Client: The target is a CobQ/CobB/MinD/ParA nucleotide binding domain-containing protein.

Target sequence: MKLKKFIIIAGNYGSGKTEISLNLALAAAREGKRTMLLDMDIVNPYFRSSVKEEELEAEGIRVVKPCFANTTVDVPSLPAEIYSPFDLPLDRAIFDAGGDPVGASALGQLHEKFAAHESETEFLYIINAMRPMQGNSDEIIGMLREIEEASKVRVTGLVNNTNLAAQTAVETVIEGQRILEEVSAKTGIPQKGVAVREDLAVQAAGLLPGKEIFPVRIFLRPDWLDETE

Starting minibinder: MTIKEEIEELEKKLYKVYKKILETYKESPEELKKLDDEEREEFEKIRFILLIKLRREFRKLDDKIFKLQIKQYQEKKR

Co-folded model of the target and the binder:
Amino acid sequence: MKLKKFIIIAGNYGSGKTEISLNLALAAAREGKRTMLLDMDIVNPYFRSSVKEEELEAEGIRVVKPCFANTTVDVPSLPAEIYSPFDLPLDRAIFDAGGDPVGASALGQLHEKFAAHESETEFLYIINAMRPMQGNSDEIIGMLREIEEASKVRVTGLVNNTNLAAQTAVETVIEGQRILEEVSAKTGIPQKGVAVREDLAVQAAGLLPGKEIFPVRIFLRPDWLDETE
Amino acid sequence: MTIKEEIEELEKKLYKVYKKILETYKESPEELKKLDDEEREEFEKIRFILLIKLRREFRKLDDKIFKLQIKQYQEKKR
Repeated sequence: MKLKKFIIIAGNYGSGKTEISLNLALAAAREGKRTMLLDMDIVNPYFRSSVKEEELEAEGIRVVKPCFANTTVDVPSLPAEIYSPFDLPLDRAIFDAGGDPVGASALGQLHEKFAAHESETEFLYIINAMRPMQGNSDEIIGMLREIEEASKVRVTGLVNNTNLAAQTAVETVIEGQRILEEVSAKTGIPQKGVAVREDLAVQAAGLLPGKEIFPVRIFLRPDWLDETE
Repeated sequence: MTIKEEIEELEKKLYKVYKKILETYKESPEELKKLDDEEREEFEKIRFILLIKLRREFRKLDDKIFKLQIKQYQEKKR
């Protein structure tokens, strides 16, 4: 699938946006692309663990994340390095936005840069129709519009990431696809792809002709998945 | 209570937490305009701590719902 230089990733809580960001960054780096991954969620950044950061850096990916050095501002701030992708010789920069308008508002610091680079920018909205507040098209559109308002950037593509993690069957993906099509029809935003666990990709491709299939690996495991009680 | 009913009850709690996150984020108390830099920084630190706490509660509820959804799905496949 052909992606643009600047990729903004957003989605509601539990949509899997960070998994998609990781998969896209690793795929780009393994194709030899000079890749930067930026964690834009100043309230609860997902890249606080050094283990995942080290793995990405071993693949040649530059990781930028919020810093907790206080100045006169009230919260952890995004480092000046978030502006660097627009002036560096990069092939790909992935901006992992927060999962709500709070997280997306931090992205708004860059809205003039994204506007100046509109033809090189994609804003992908990640949907998991099995999650709360993502179960119907009106709920999805409501959050999508709040994120657009907070970030000052328009969503340009939808991604079906409907799943039940390890329990995902291809029928789960197909059920999510129906909702994705409703969102696309109501908003006019085109669907960019279907993210599906690698072992389901061939089956999903057969059942969703004409859709772009993104095989994904699961890097982030919820702690409770390993509990027996 | 059925698994479906339990999920619905948890979803109601989840929605309430979400609305509180938005309200906390959008809050712009007039007292903030009167504060000096140190006072404003302290106020925003308290708001930030509250946002983290609310996001953690949201995640706990979402995880419980997901766990129940998996159980429900497994029962349907049997």

Consultant: Every structure and outcome here reflects a computed view of the interface, not a laboratory measurement.

Client: Should the binder mutant Ile21Tyr/Arg59Lys be considered a downgrade from the start?

Consultant: No, a predicted upgrade, and it becomes the parent sequence. In helix 1, Ile21 only grazes the target, whereas tyrosine lies against the target's Asp100 and Val102 and hydrogen-bonds to that aspartate. In helix 3, Lys59 loses arginine's faint touch on target Asn44. Tyrosine's ring and hydroxyl plausibly suit this mixed patch, but neither substitution is tested alone.

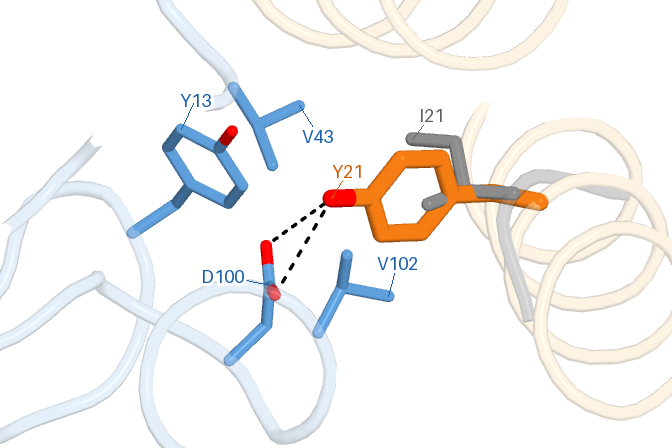
Ile21Tyr near target Tyr13, Asp100 and Val102, with the old side chain gray, the new one orange and target residues blue. In every panel, a dashed line is a polar contact in that particular model; the text follows the consensus of the predictions, so the two can differ.

Client: Would the binder bind better or worse after Tyr15Phe/Tyr21Trp?

Consultant: Worse, the predictions suggest. In helix 1, Phe15 still meets target Met133 but loses hydrogen bonds to its backbone and to target Glu139. Trp21 adds contact with target Pro101 but drops the hydrogen bond to Asp100. The missing hydroxyls may outweigh the new nonpolar contacts, though the blame cannot be divided.

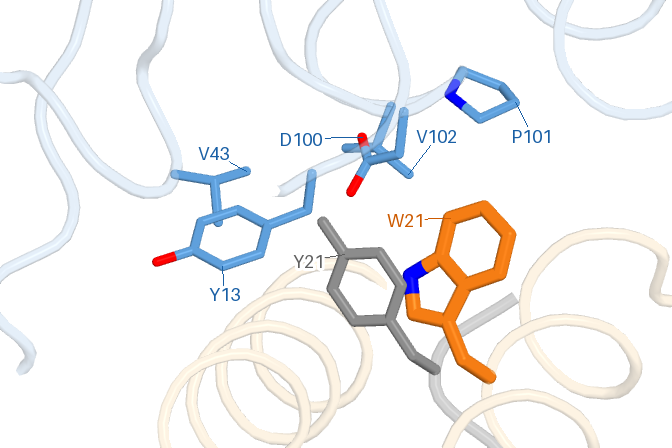
Tyr21Trp beside target Asp100, Pro101 and Val102.

Client: Hypothetically, would Ile49Lys make binding worse or better?

Consultant: Neither, as modelled, so the parent sequence stays. Ile49 in helix 3 only brushes target Thr72, and lysine finds no lasting partner. Salt bridges from binder Lys45 and Lys67 to target Asp74 and Glu227 also disappear, apparently at little cost.

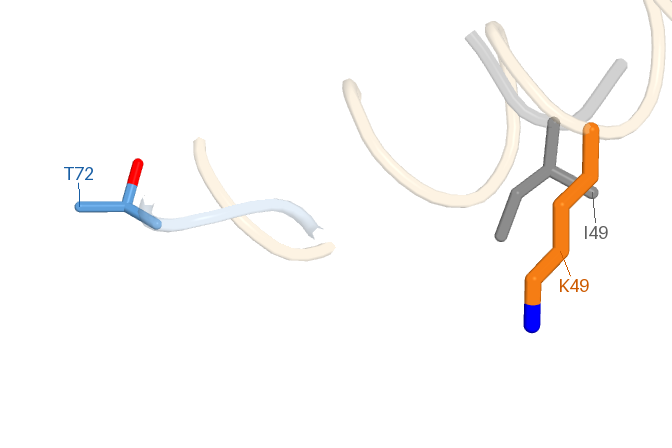
Ile49Lys near target Thr72.

Client: Is Phe48Arg/Ile65Asp deleterious to binding?

Consultant: Yes, it is predicted to be severely so. In the parent's helix 3, Phe48 rests on the target's Val43, Val75 and Pro76, and Ile65 on its Pro132. The mutant cannot be placed reliably, so its contacts are unknown. Putting charges against nonpolar patches probably costs hydration with little return, but either substitution could be responsible.

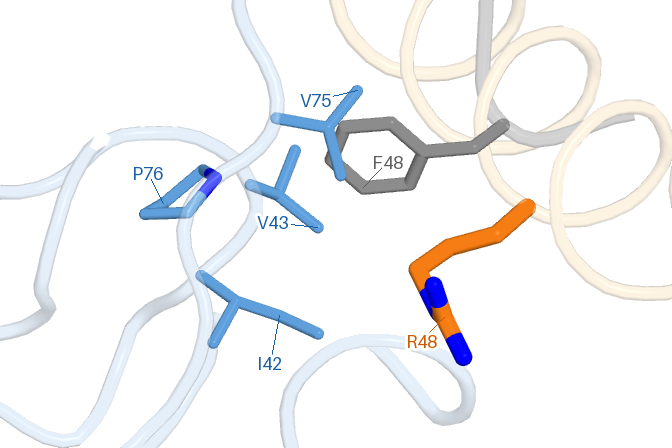
Phe48Arg with target Val43, Val75 and Pro76.

Client: True or false: Asp62Asn makes this a weaker binder.

Consultant: False; predicted binding strengthens, and this mutant becomes the parent sequence. Asp62 in helix 3 has a salt bridge and a backbone hydrogen bond with target Arg131, while asparagine instead settles against target Tyr13 and Pro132. Binder Tyr18 and Lys59 gain hydrogen bonds to target Glu146 and Asn44, although binder Tyr15 loses its bond to the target backbone. A neutral amide may sit more comfortably beside those two rings, and binder Asp63 supplies a salt bridge to Arg131 in this mutant.

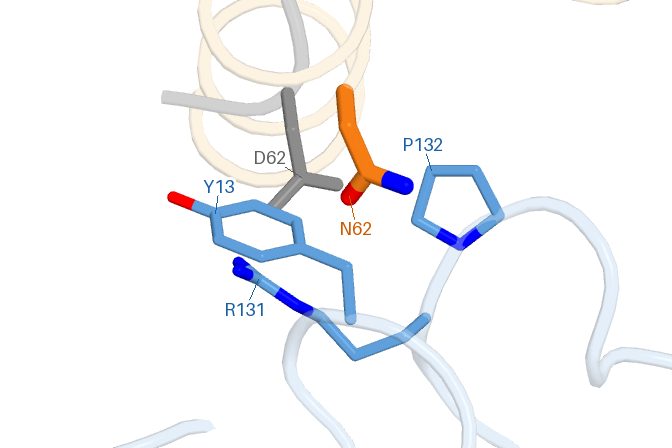
Asp62Asn among target Tyr13, Arg131 and Pro132.

Client: Should Arg55Phe/Gln69Tyr count as a downgrade from the parent sequence?

Consultant: No, essentially a lateral move in the predictions. Both lie in helix 3. Phe55 keeps arginine's contact with target Val43, loses its salt bridge to Asp100 and reaches Asn44. Tyr69 leans on target Pro132, which glutamine hardly reaches. Added packing may offset the lost polar contacts.

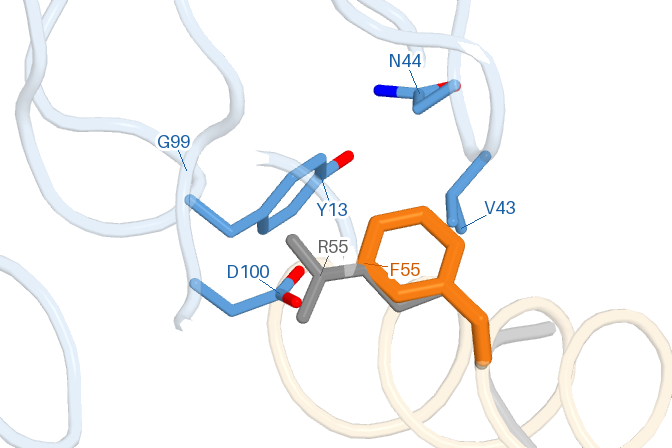
Arg55Phe near target Val43, Asn44 and Asp100.

Client: Would binding be better or worse after Lys59Gln?

Consultant: Neither; it is expected to be similar. Glutamine preserves the contact with target Tyr13 but not the hydrogen bond to Asn44, suggesting that bond is dispensable.

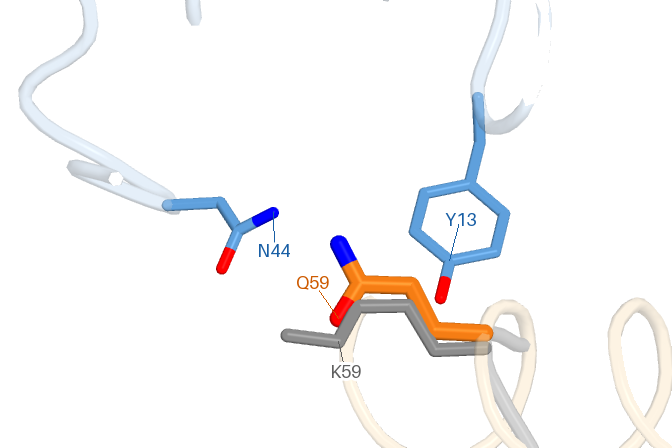
Lys59Gln beside target Tyr13 and Asn44.

Client: Suppose the binder carries Glu6Lys: worse or better?

Consultant: Neither, by prediction. This helix 1 position makes no stable target contact with either charge, which probably explains the indifference.

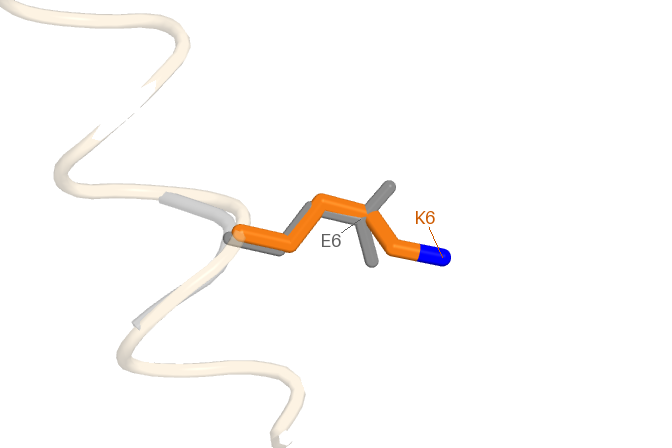
Glu6Lys, with no target residue near enough to draw.

Client: Is Leu22Ile/Arg55Phe harmful to binding?

Consultant: No, it is modelled as neutral. In helix 1, isoleucine covers target Pro101 just as the similarly sized leucine does. Phe55 again exchanges the salt bridge with target Asp100 for contact with Asn44, while staying on Val43.

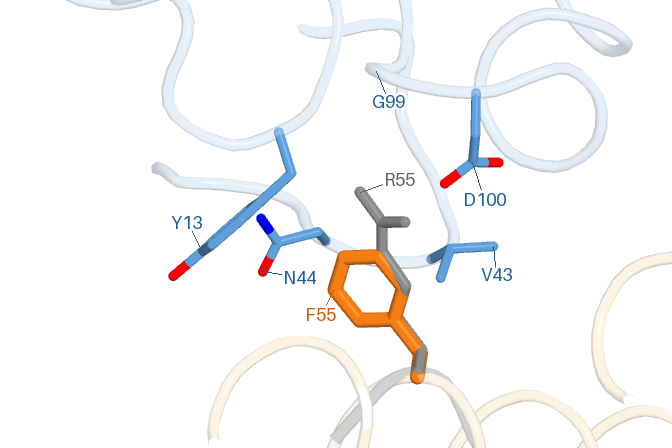
Arg55Phe with target Tyr13, Val43, Asn44 and Asp100.

Client: True or false: Leu14Val/Leu51Phe weakens binding.

Consultant: True, predicted binding is weaker. Leu14 in helix 1 reaches target Met133, but the shorter valine loses touch. Phe51 in helix 3 engages target Val102 more fully than leucine, while binder Arg55 loses its packing against target Asp100. A gap at one site or crowding at the other could explain the result.

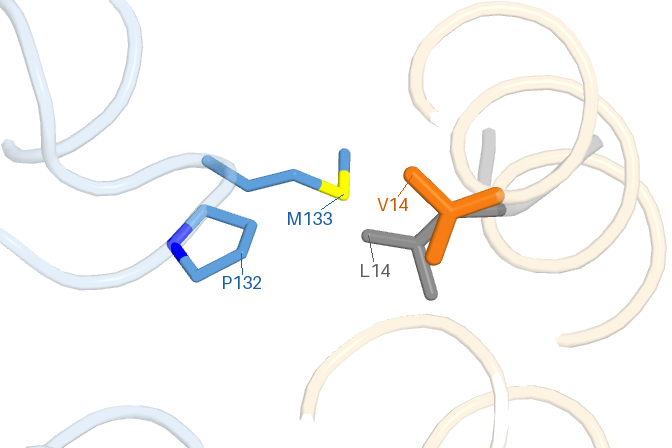
Leu14Val near target Pro132 and Met133.

Client: Is Tyr15Arg/Arg55Phe a step down from the parent sequence?

Consultant: No, a sideways step, as computed. Tyr15 touches target Met133 and hydrogen-bonds to Glu139; arginine replaces both interactions with a salt bridge to that glutamate. Phe55 sits against target Val43 and Asn44, again without the bridge to Asp100.

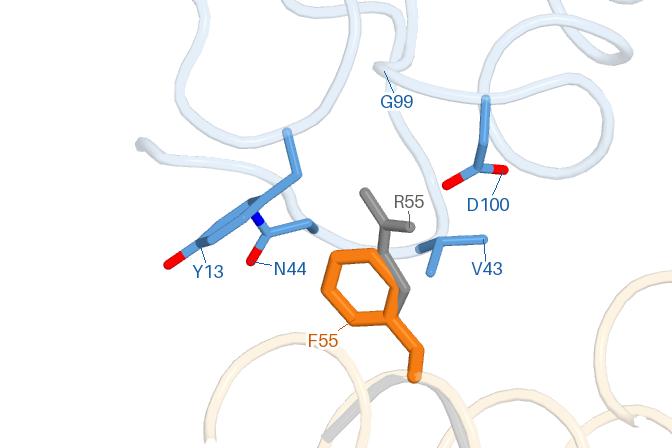
Arg55Phe alongside target Val43, Asn44, Gly99 and Asp100.

Client: Would the binder do better or worse with Ile46Glu/Gln74Ile?

Consultant: Neither; predicted binding is similar. In helix 3, position 46 has no steady partner before or after. Isoleucine lies against target Gln167 as Gln74 does, so that contact seems not to need an amide.

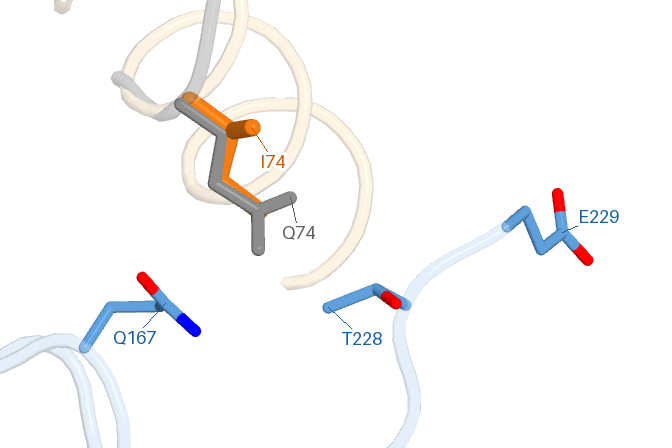
Gln74Ile near target Gln167, Thr228 and Glu229.

Client: Hypothetically, would Gln69Tyr alone hurt or help?

Consultant: Neither, in the predictions. Glutamine skims the target's Met130, Arg131 and Pro132, and tyrosine makes firmer contact with the proline. An added contact does not necessarily improve a design.

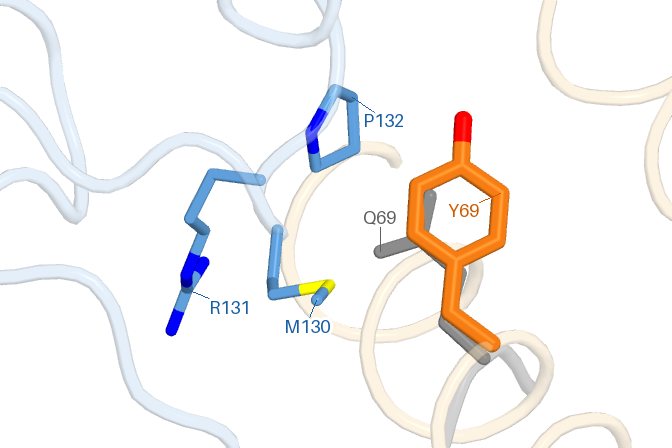
Gln69Tyr beside target Met130, Arg131 and Pro132.

Client: Is Glu44Met deleterious?

Consultant: No, it is expected to be neutral. Glu44 in helix 3 has no persistent target contact, and methionine just grazes target Val75, probably too lightly to matter.

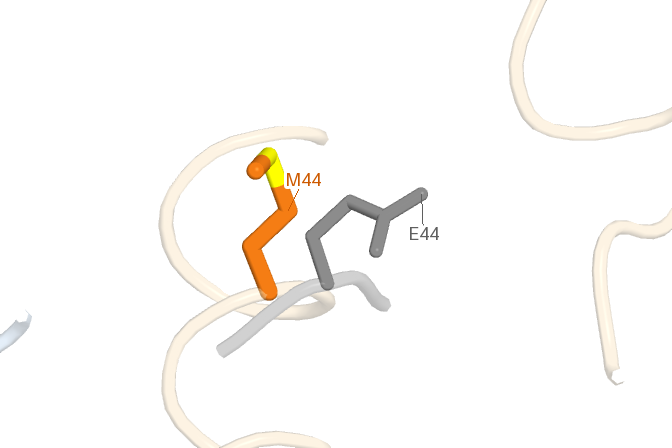
Glu44Met, with no target residue close enough to show.

Client: True or false: Tyr15Arg alone makes a weaker binder.

Consultant: False; its modelled binding barely shifts. Arginine again gives up target Met133 and turns the hydrogen bond with Glu139 into a salt bridge, apparently an even trade.

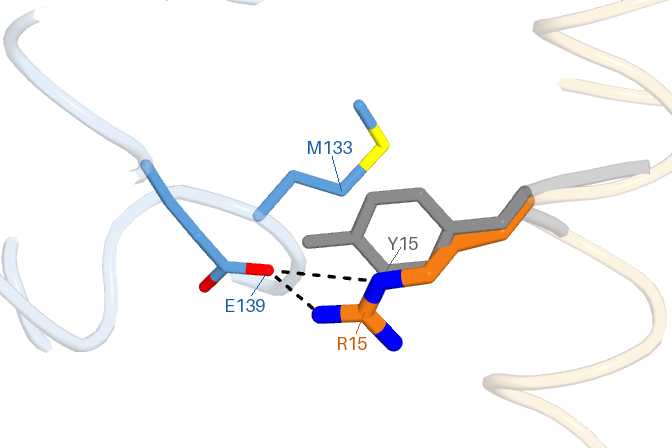
Tyr15Arg near target Met133 and Glu139.

Client: Should Lys67Ala be considered a downgrade?

Consultant: No, a predicted lateral move. Alanine in helix 3 still touches target Trp224, and binder Asp63 gains a hydrogen bond to that tryptophan. Lysine's length and charge appear unnecessary here.

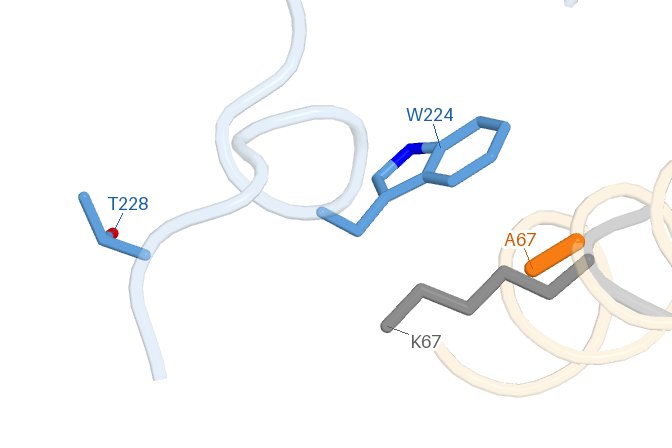
Lys67Ala beside target Trp224 and Thr228.

Client: Which design comes out best overall?

Consultant: The one carrying Ile21Tyr/Arg59Lys/Asp62Asn. It is predicted to be far better than the start, with a confidently modelled interface.

Final sequence: MTIKEEIEELEKKLYKVYKKYLETYKESPEELKKLDDEEREEFEKIRFILLIKLRREFKKLNDKIFKLQIKQYQEKKR

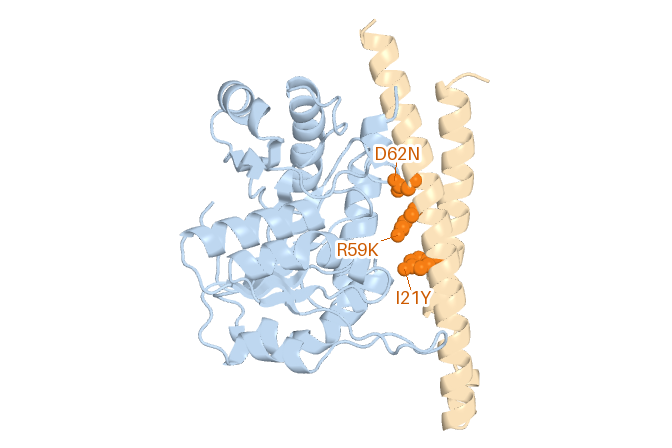
The final complex, with the target pale blue, the binder pale orange and side chains that differ from the start as orange spheres.

Client: What does this target want from a binder?

Consultant: The predictions favor nonpolar packing combined with well-placed hydrogen bonds. On binder helix 1, that means tyrosines at 18, 21 and 25, bonding to the target's Glu146, Asp100 and Ser105, although 18 and 25 are never varied. Binder position 15 accepts tyrosine or arginine facing target Glu139, and position 22 takes leucine or isoleucine against target Pro101.

On helix 3, they favor hydrophobic Phe48 against the target's Val75 and Pro76, Ile65 against its Pro132, and neutral asparagine over aspartate at 62. Binder Phe58 and Phe66, also unvaried, supply aromatic contact around target Tyr13 and Trp224. Position 55 accepts arginine or phenylalanine in the combinations tried, and 59, 67, 69 and 74 show some tolerance.

The changes to avoid are known only as pairs: charges at 48 and 65, removing the hydroxyls at 15 and 21, and shortening Leu14 while enlarging Leu51.